Q: The target is a TetR family transcriptional regulator from Bacillales: MPLTTFFNLPNEKRTIILEGSIAEFAEHGYEKASISSIIKRVGIPRGSFYQYFEDKLDLYKYVIEQIGFKKHEYTKNAYQISSNITFIDIVKNLFIGGVQFYRLHPDMAKIATNFILNSDQELKKMVLGDGHDKSFEFFHPLINECKEKGEIDKRLGNETIILLIESLNVSFVQYFIEKSGSDYFDDHLFSLTEEIILFLEKGLSIPNTGKGI

The starting design is a 67-residue minibinder: MSIVEELKEEFEELKKNGANSIDEMIELIEILEELEKKVDEDDDEYSALYELRDAVMEFPTSIFFSI

Co-folded model of the target and the binder:
Amino acid sequence: MPLTTFFNLPNEKRTIILEGSIAEFAEHGYEKASISSIIKRVGIPRGSFYQYFEDKLDLYKYVIEQIGFKKHEYTKNAYQISSNITFIDIVKNLFIGGVQFYRLHPDMAKIATNFILNSDQELKKMVLGDGHDKSFEFFHPLINECKEKGEIDKRLGNETIILLIESLNVSFVQYFIEKSGSDYFDDHLFSLTEEIILFLEKGLSIPNTGKGI
Amino acid sequence: MSIVEELKEEFEELKKNGANSIDEMIELIEILEELEKKVDEDDDEYSALYELRDAVMEFPTSIFFSI
Repeated sequence: MPLTTFFNLPNEKRTIILEGSIAEFAEHGYEKASISSIIKRVGIPRGSFYQYFEDKLDLYKYVIEQIGFKKHEYTKNAYQISSNITFIDIVKNLFIGGVQFYRLHPDMAKIATNFILNSDQELKKMVLGDGHDKSFEFFHPLINECKEKGEIDKRLGNETIILLIESLNVSFVQYFIEKSGSDYFDDHLFSLTEEIILFLEKGLSIPNTGKGI
Repeated sequence: MSIVEELKEEFEELKKNGANSIDEMIELIEILEELEKKVDEDDDEYSALYELRDAVMEFPTSIFFSI
């Protein structure tokens, strides 16, 4: 976590430090990124860095948290449960919001995807804490409410549903990062998203009542 | 009960509400940041506020990287 000295900085200076750090981590990843390169990009003395952050891990944790909050700006409306919004609508809005985040913030998306796919379990634990149960705590009430509405087949365990959605999202984001900047990517982005949502809808929904199951 | 203990209880209640509480967790982080500015860094209360802010920040972050 950043030290209180960092939060006392003017917003402009905090933004410059964050942007320079994002550039370094996007280019090199966590292991190869260096404090020396970050302070040079940002234009601060090394001593000033240690007034703001304990080490590279402390900075990286802050960067990951800020990327998460930026992604939340694109997905937060998906969490607004109402009588007119189904579980599938929520999942669709999460995926679309993630794609919009990726397109508008490619360096942040590169860091996020590299963190999810390529970080060892020790680094993930140091940054996110004991984070596996947090996804379950977040989604468990939502899925239960949707099951009570009859939107989700009750034979599917909540842990199974969460695992599938998380796994598809990670694979989806990775696919679009690898295809980024090609005409294929831009032409197929929406249709691929719709096909993934159709797959989830067919798998999660209650089967035709009294027919074949 | 101390302000730290009250805010810890608020965080525990927010965790139970899942998706509906993410914006309140962000607001709680802002409250904790402001409280930390007002407390001597050598005080046990500062360390408790710092640790709570760290825990509150980790929770939504873990969720955003799971979906």

A: Every structure and outcome here is a computational prediction, with no experiment to confirm it.

Q: What does the binder substitution E36L do?

A: It comes out ahead in the prediction and becomes the incumbent. Glu36, in binder helix 2, only grazes target Thr4, whereas leucine rests against target Met1. A nonpolar side chain probably suits that methionine, though contacts also shift elsewhere, including a new salt bridge from binder Arg53 to target Glu65.

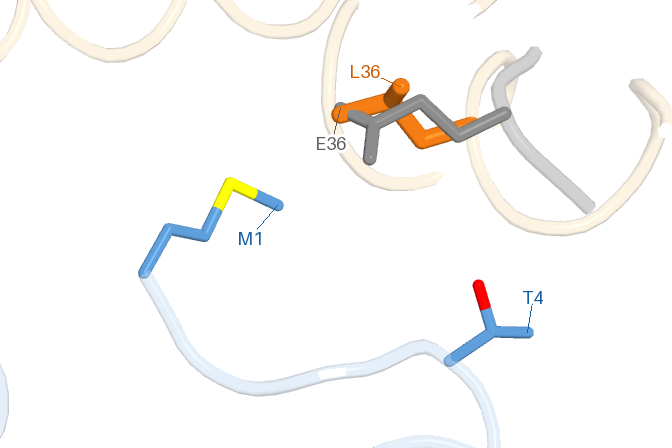
E36L beside target Met1 and Thr4, with the old side chain gray, the new one orange and target residues blue. Dashes in these pictures mark polar contacts in a single prediction; the text goes by what most predictions agree on, which may be fewer bonds.

Q: And F64V, in helix 3?

A: This candidate is superior by the score and is carried forward. Phenylalanine lies against target Gly68, Phe69 and His72. Valine trades Phe69 for Lys71 and keeps the backbone hydrogen bond to that lysine. The smaller side chain may sit more comfortably against this target helix.

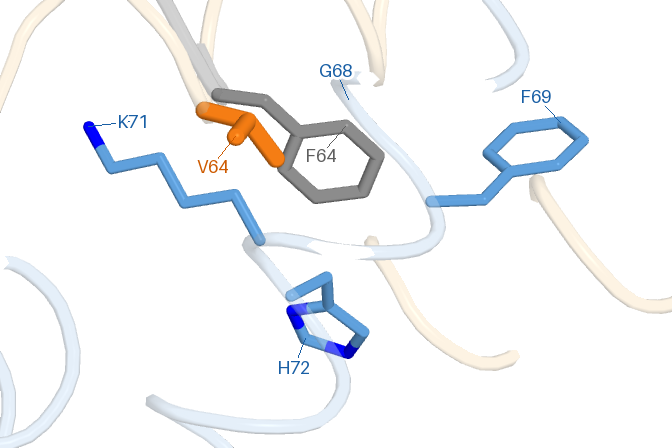
F64V with target Gly68, Phe69, Lys71 and His72.

Q: How does I67Q fare?

A: It falls far behind, and the incumbent stays. At the binder's C-terminus, Ile67 nestles among target Leu94, Phe139 and Ile165, with a backbone hydrogen bond to target Lys71. With glutamine, the binder cannot be placed reliably. A polar amide is plausibly a poor match for those hydrophobic neighbors.

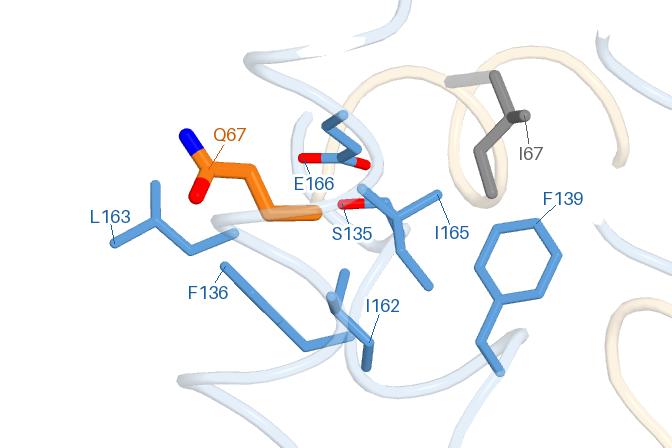
I67Q laid onto the incumbent's pose, with target residues including Phe139, Ile162 and Ile165.

Q: What about N20K, in helix 2?

A: By the score it is far inferior, so it is dropped. Asparagine only brushes target Pro141, Leu142 and Glu145, while lysine reaches target Ile81 and forms a salt bridge with Glu145. These contacts look favorable and do not explain the loss.

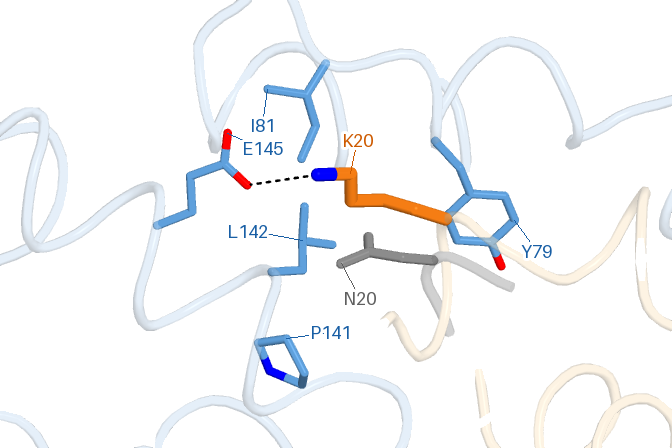
N20K near target Ile81, Pro141, Leu142 and Glu145.

Q: What happens with E33F+M57L+I67D?

A: The candidate comes out far behind, with no trustworthy placement on the target. In the incumbent, Glu33 touches target Phe7, Met57 meets target Lys61 and Glu65, and Ile67 occupies its hydrophobic patch. Putting a charge there could be costly, in keeping with I67Q, but the three effects cannot be separated.

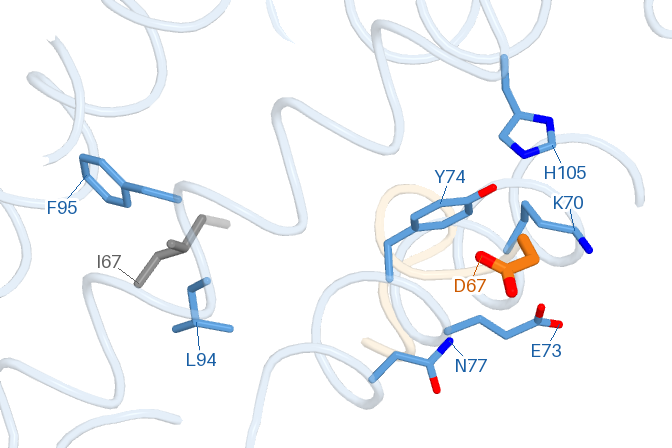
I67D laid onto the incumbent's pose, with target residues including Tyr74, Leu94 and Phe95.

Q: How does I29Y compare?

A: It is far inferior to the incumbent. Ile29, in binder helix 2, contacts target Phe69; tyrosine keeps that contact and adds target Met1. However, binder Arg53 loses its salt bridge to target Glu65, so the bulky ring may disturb its neighbors.

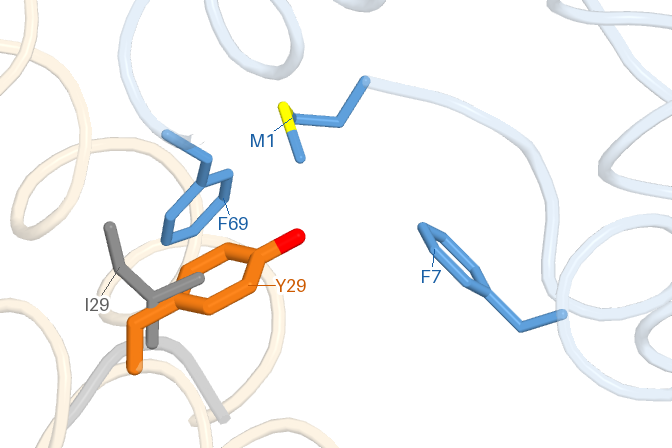
I29Y with target Met1, Phe7 and Phe69.

Q: And E33K+E58A+V64A?

A: The prediction puts it far behind. Binder Lys33 replaces a like-charge pairing with target Glu65 by a salt bridge. Alanine at 58 keeps target Leu128 but loses a hydrogen bond to the backbone of target Asp130, and alanine at 64 gives up packing against target Lys71 and His72. Trimming these side chains may cost more than the bridge returns, though none is tested alone.

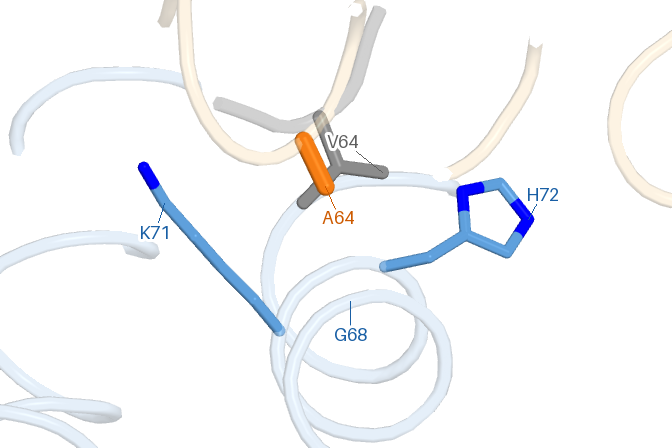
V64A against target Gly68, Lys71 and His72.

Q: What comes of K37I+F59L+P60A?

A: It comes out ahead, and all three substitutions join the incumbent. In helix 2, isoleucine retains lysine's contact with target Phe7 and adds Asn8. In helix 3, binder Phe59 lies against target Asp130, Gly131 and Phe138, whereas leucine merely skims target Lys134. Neither proline nor alanine at 60 makes a lasting contact, although alanine generally suits a helix better. Which change matters is unresolved.

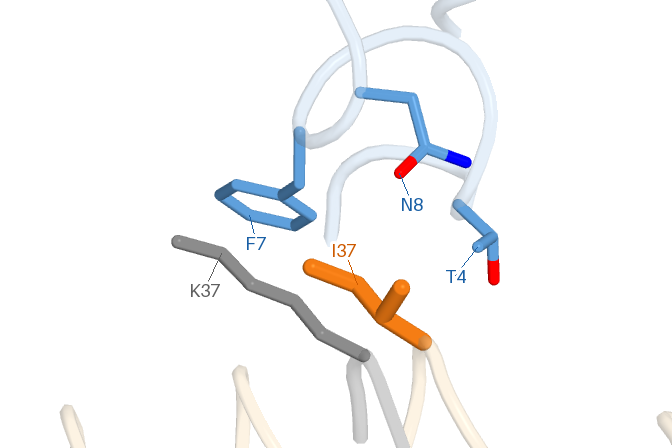
K37I beside target Thr4, Phe7 and Asn8.

Q: What does M57N do?

A: It comes out about level, so methionine stays. In helix 3, binder Met57 spans target Glu65 and Phe69. Asparagine loses the ring contact but hydrogen-bonds to the glutamate, perhaps an even exchange.

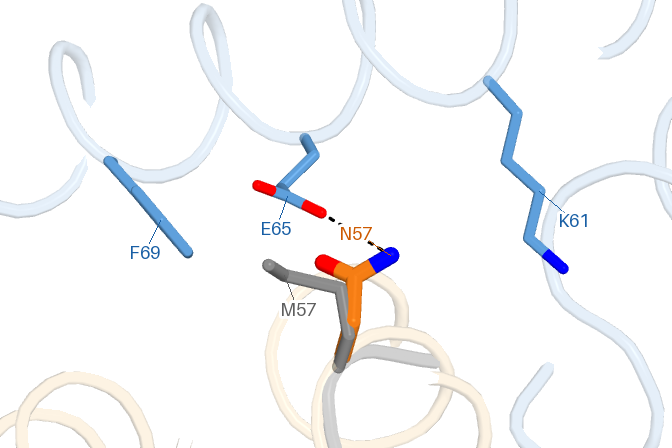
M57N with target Lys61, Glu65 and Phe69.

Q: How about I37Y?

A: That is inferior by the score and is not kept. Isoleucine fits against target Phe7 and Asn8, while tyrosine hardly reaches Phe7, and binder Glu33 loses its own contact with that ring. The larger, flatter side chain seems to fit this spot less well.

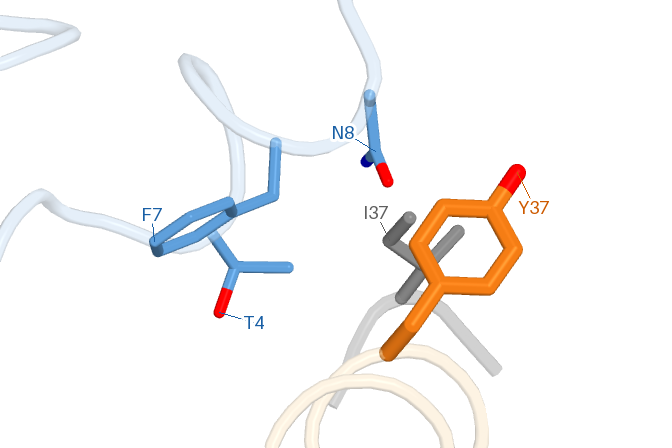
I37Y near target Thr4, Phe7 and Asn8.

Q: And E58N, in helix 3?

A: The score is essentially unchanged, and the incumbent stands. Glutamate's salt bridge with target Lys61 becomes a hydrogen bond from asparagine, and both side chains touch target Leu128. A neutral polar group apparently serves about as well as a charge.

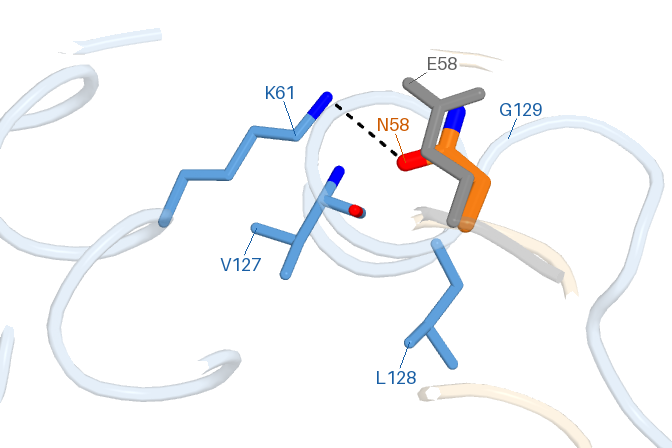
E58N with target Lys61, Val127, Leu128 and Gly129.

Q: Where does D23Q+E33F+Y50Q land?

A: Far behind the incumbent. Binder Gln23 keeps a hydrogen bond to target His72 but loses aspartate's salt bridge to target Lys76. Binder Phe33 touches target Phe7, as glutamate does. Binder Gln50 still meets target Met1, without tyrosine's hydrogen bond to its backbone. The lost polar links may contribute, but no single substitution can be blamed.

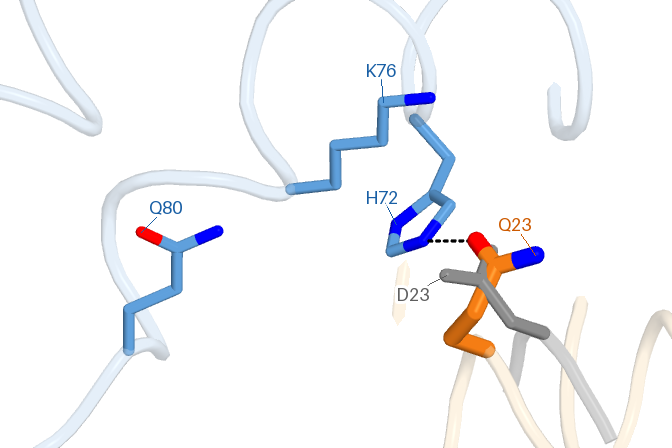
D23Q beside target His72, Lys76 and Gln80.

Q: What is the effect of T61L?

A: It is superior by the score and becomes the incumbent. Threonine, in helix 3, contacts target Ile64 and Leu128; leucine lies against target Glu65 and Leu128. A larger nonpolar side chain may fill the space between these target helices better, even though some polar contacts elsewhere disappear.

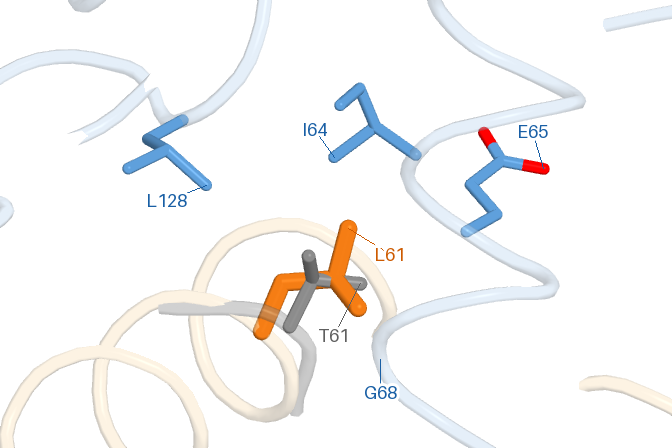
T61L among target Ile64, Glu65, Gly68 and Leu128.

Q: What about R53V, in the same helix?

A: It comes out behind, so arginine stays. Valine preserves the contact with target Met1 but cannot form the salt bridge to target Glu65. With no other contacts changing, that bridge is the likely cause.

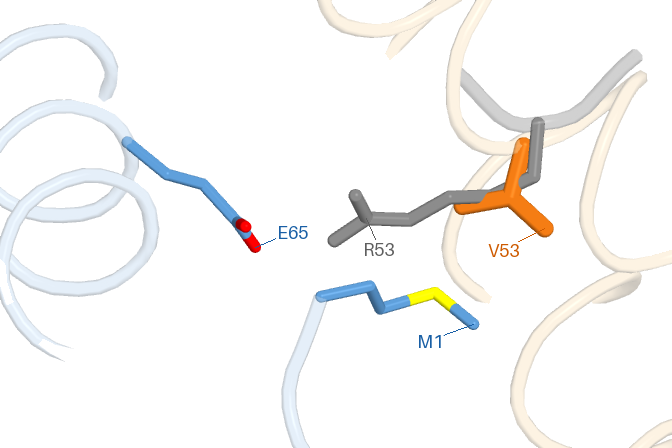
R53V with target Met1 and Glu65.

Q: How does M57T do?

A: It roughly ties with the incumbent and is not adopted. Threonine keeps target Glu65 and lets go of target Phe69, which binder Leu61 now touches. Together with M57N, this suggests that the position tolerates smaller polar side chains.

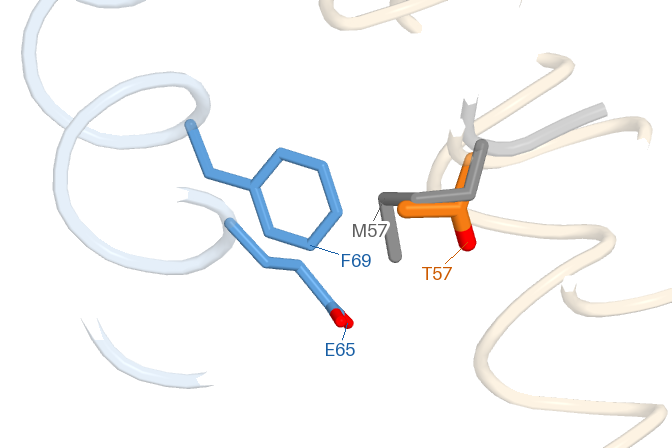
M57T near target Glu65 and Phe69.

Q: And R53I?

A: The candidate is inferior by the score and is set aside. Like valine, isoleucine touches target Met1 but forfeits the bridge to target Glu65. The two results point to arginine's charge and reach as what matters here.

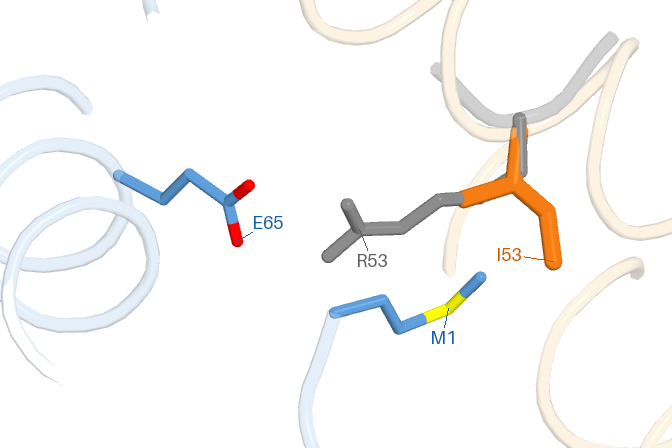
R53I beside target Met1 and Glu65.

Q: What does R53P+I63V+S66A give?

A: It comes out far behind, and no dependable arrangement of the complex emerges. In the incumbent's helix 3, Arg53 pairs with target Glu65, Ile63 leans on target Lys134, and Ser66 hydrogen-bonds to the backbone of target His132 and Lys134. Proline removes the charge and may kink the helix, valine shortens a side chain, and alanine removes a hydroxyl. Any of these could contribute.

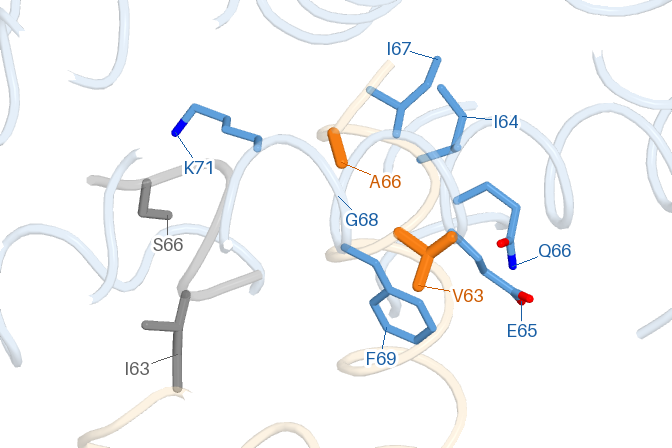
S66A and I63V laid onto the incumbent's pose, with target residues including Ile64, Gly68 and Lys71.

Q: Which design is best overall?

A: The one carrying E36L+K37I+F59L+P60A+T61L+F64V, which comes out far ahead of the start and has a confidently predicted interface: MSIVEELKEEFEELKKNGANSIDEMIELIEILEELLIKVDEDDDEYSALYELRDAVMELALSIVFSI

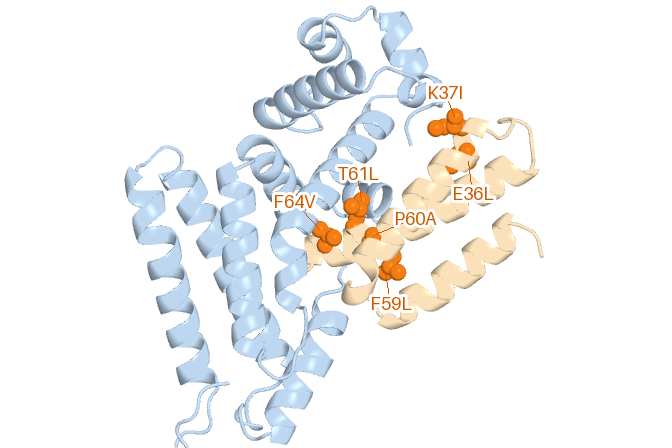
The whole final complex, with the target pale blue, the binder pale orange and the side chains that differ from the start as orange spheres.

Q: So what does this target want from a binder?

A: The predictions favor well-fitted nonpolar side chains toward the end of helix 3: leucine at 61 against target Glu65 and Leu128, and compact valine at 64 against target Gly68, Lys71 and His72. Binder Phe65, never varied, lies among target Ile64, Ile67 and Ile116. Isoleucine is favored at binder position 67, although its partners shift between models, ending as target Tyr79 and Phe138. At the target's N-terminus, leucine is favored at binder position 36, and isoleucine over tyrosine at 37.

Among the binder's polar residues, Arg53 has the clearest support, through its pairing with target Glu65. The case for keeping binder Asp23, Tyr50 and Ser66 rests only on combined substitutions, while positions 57 and 58 accept smaller polar residues.

The predictions disfavor a polar side chain at 67, tyrosine at 29, lysine at 20, and valine or isoleucine at 53. As N20K and I29Y show, an added contact alone does not ensure a better predicted interface.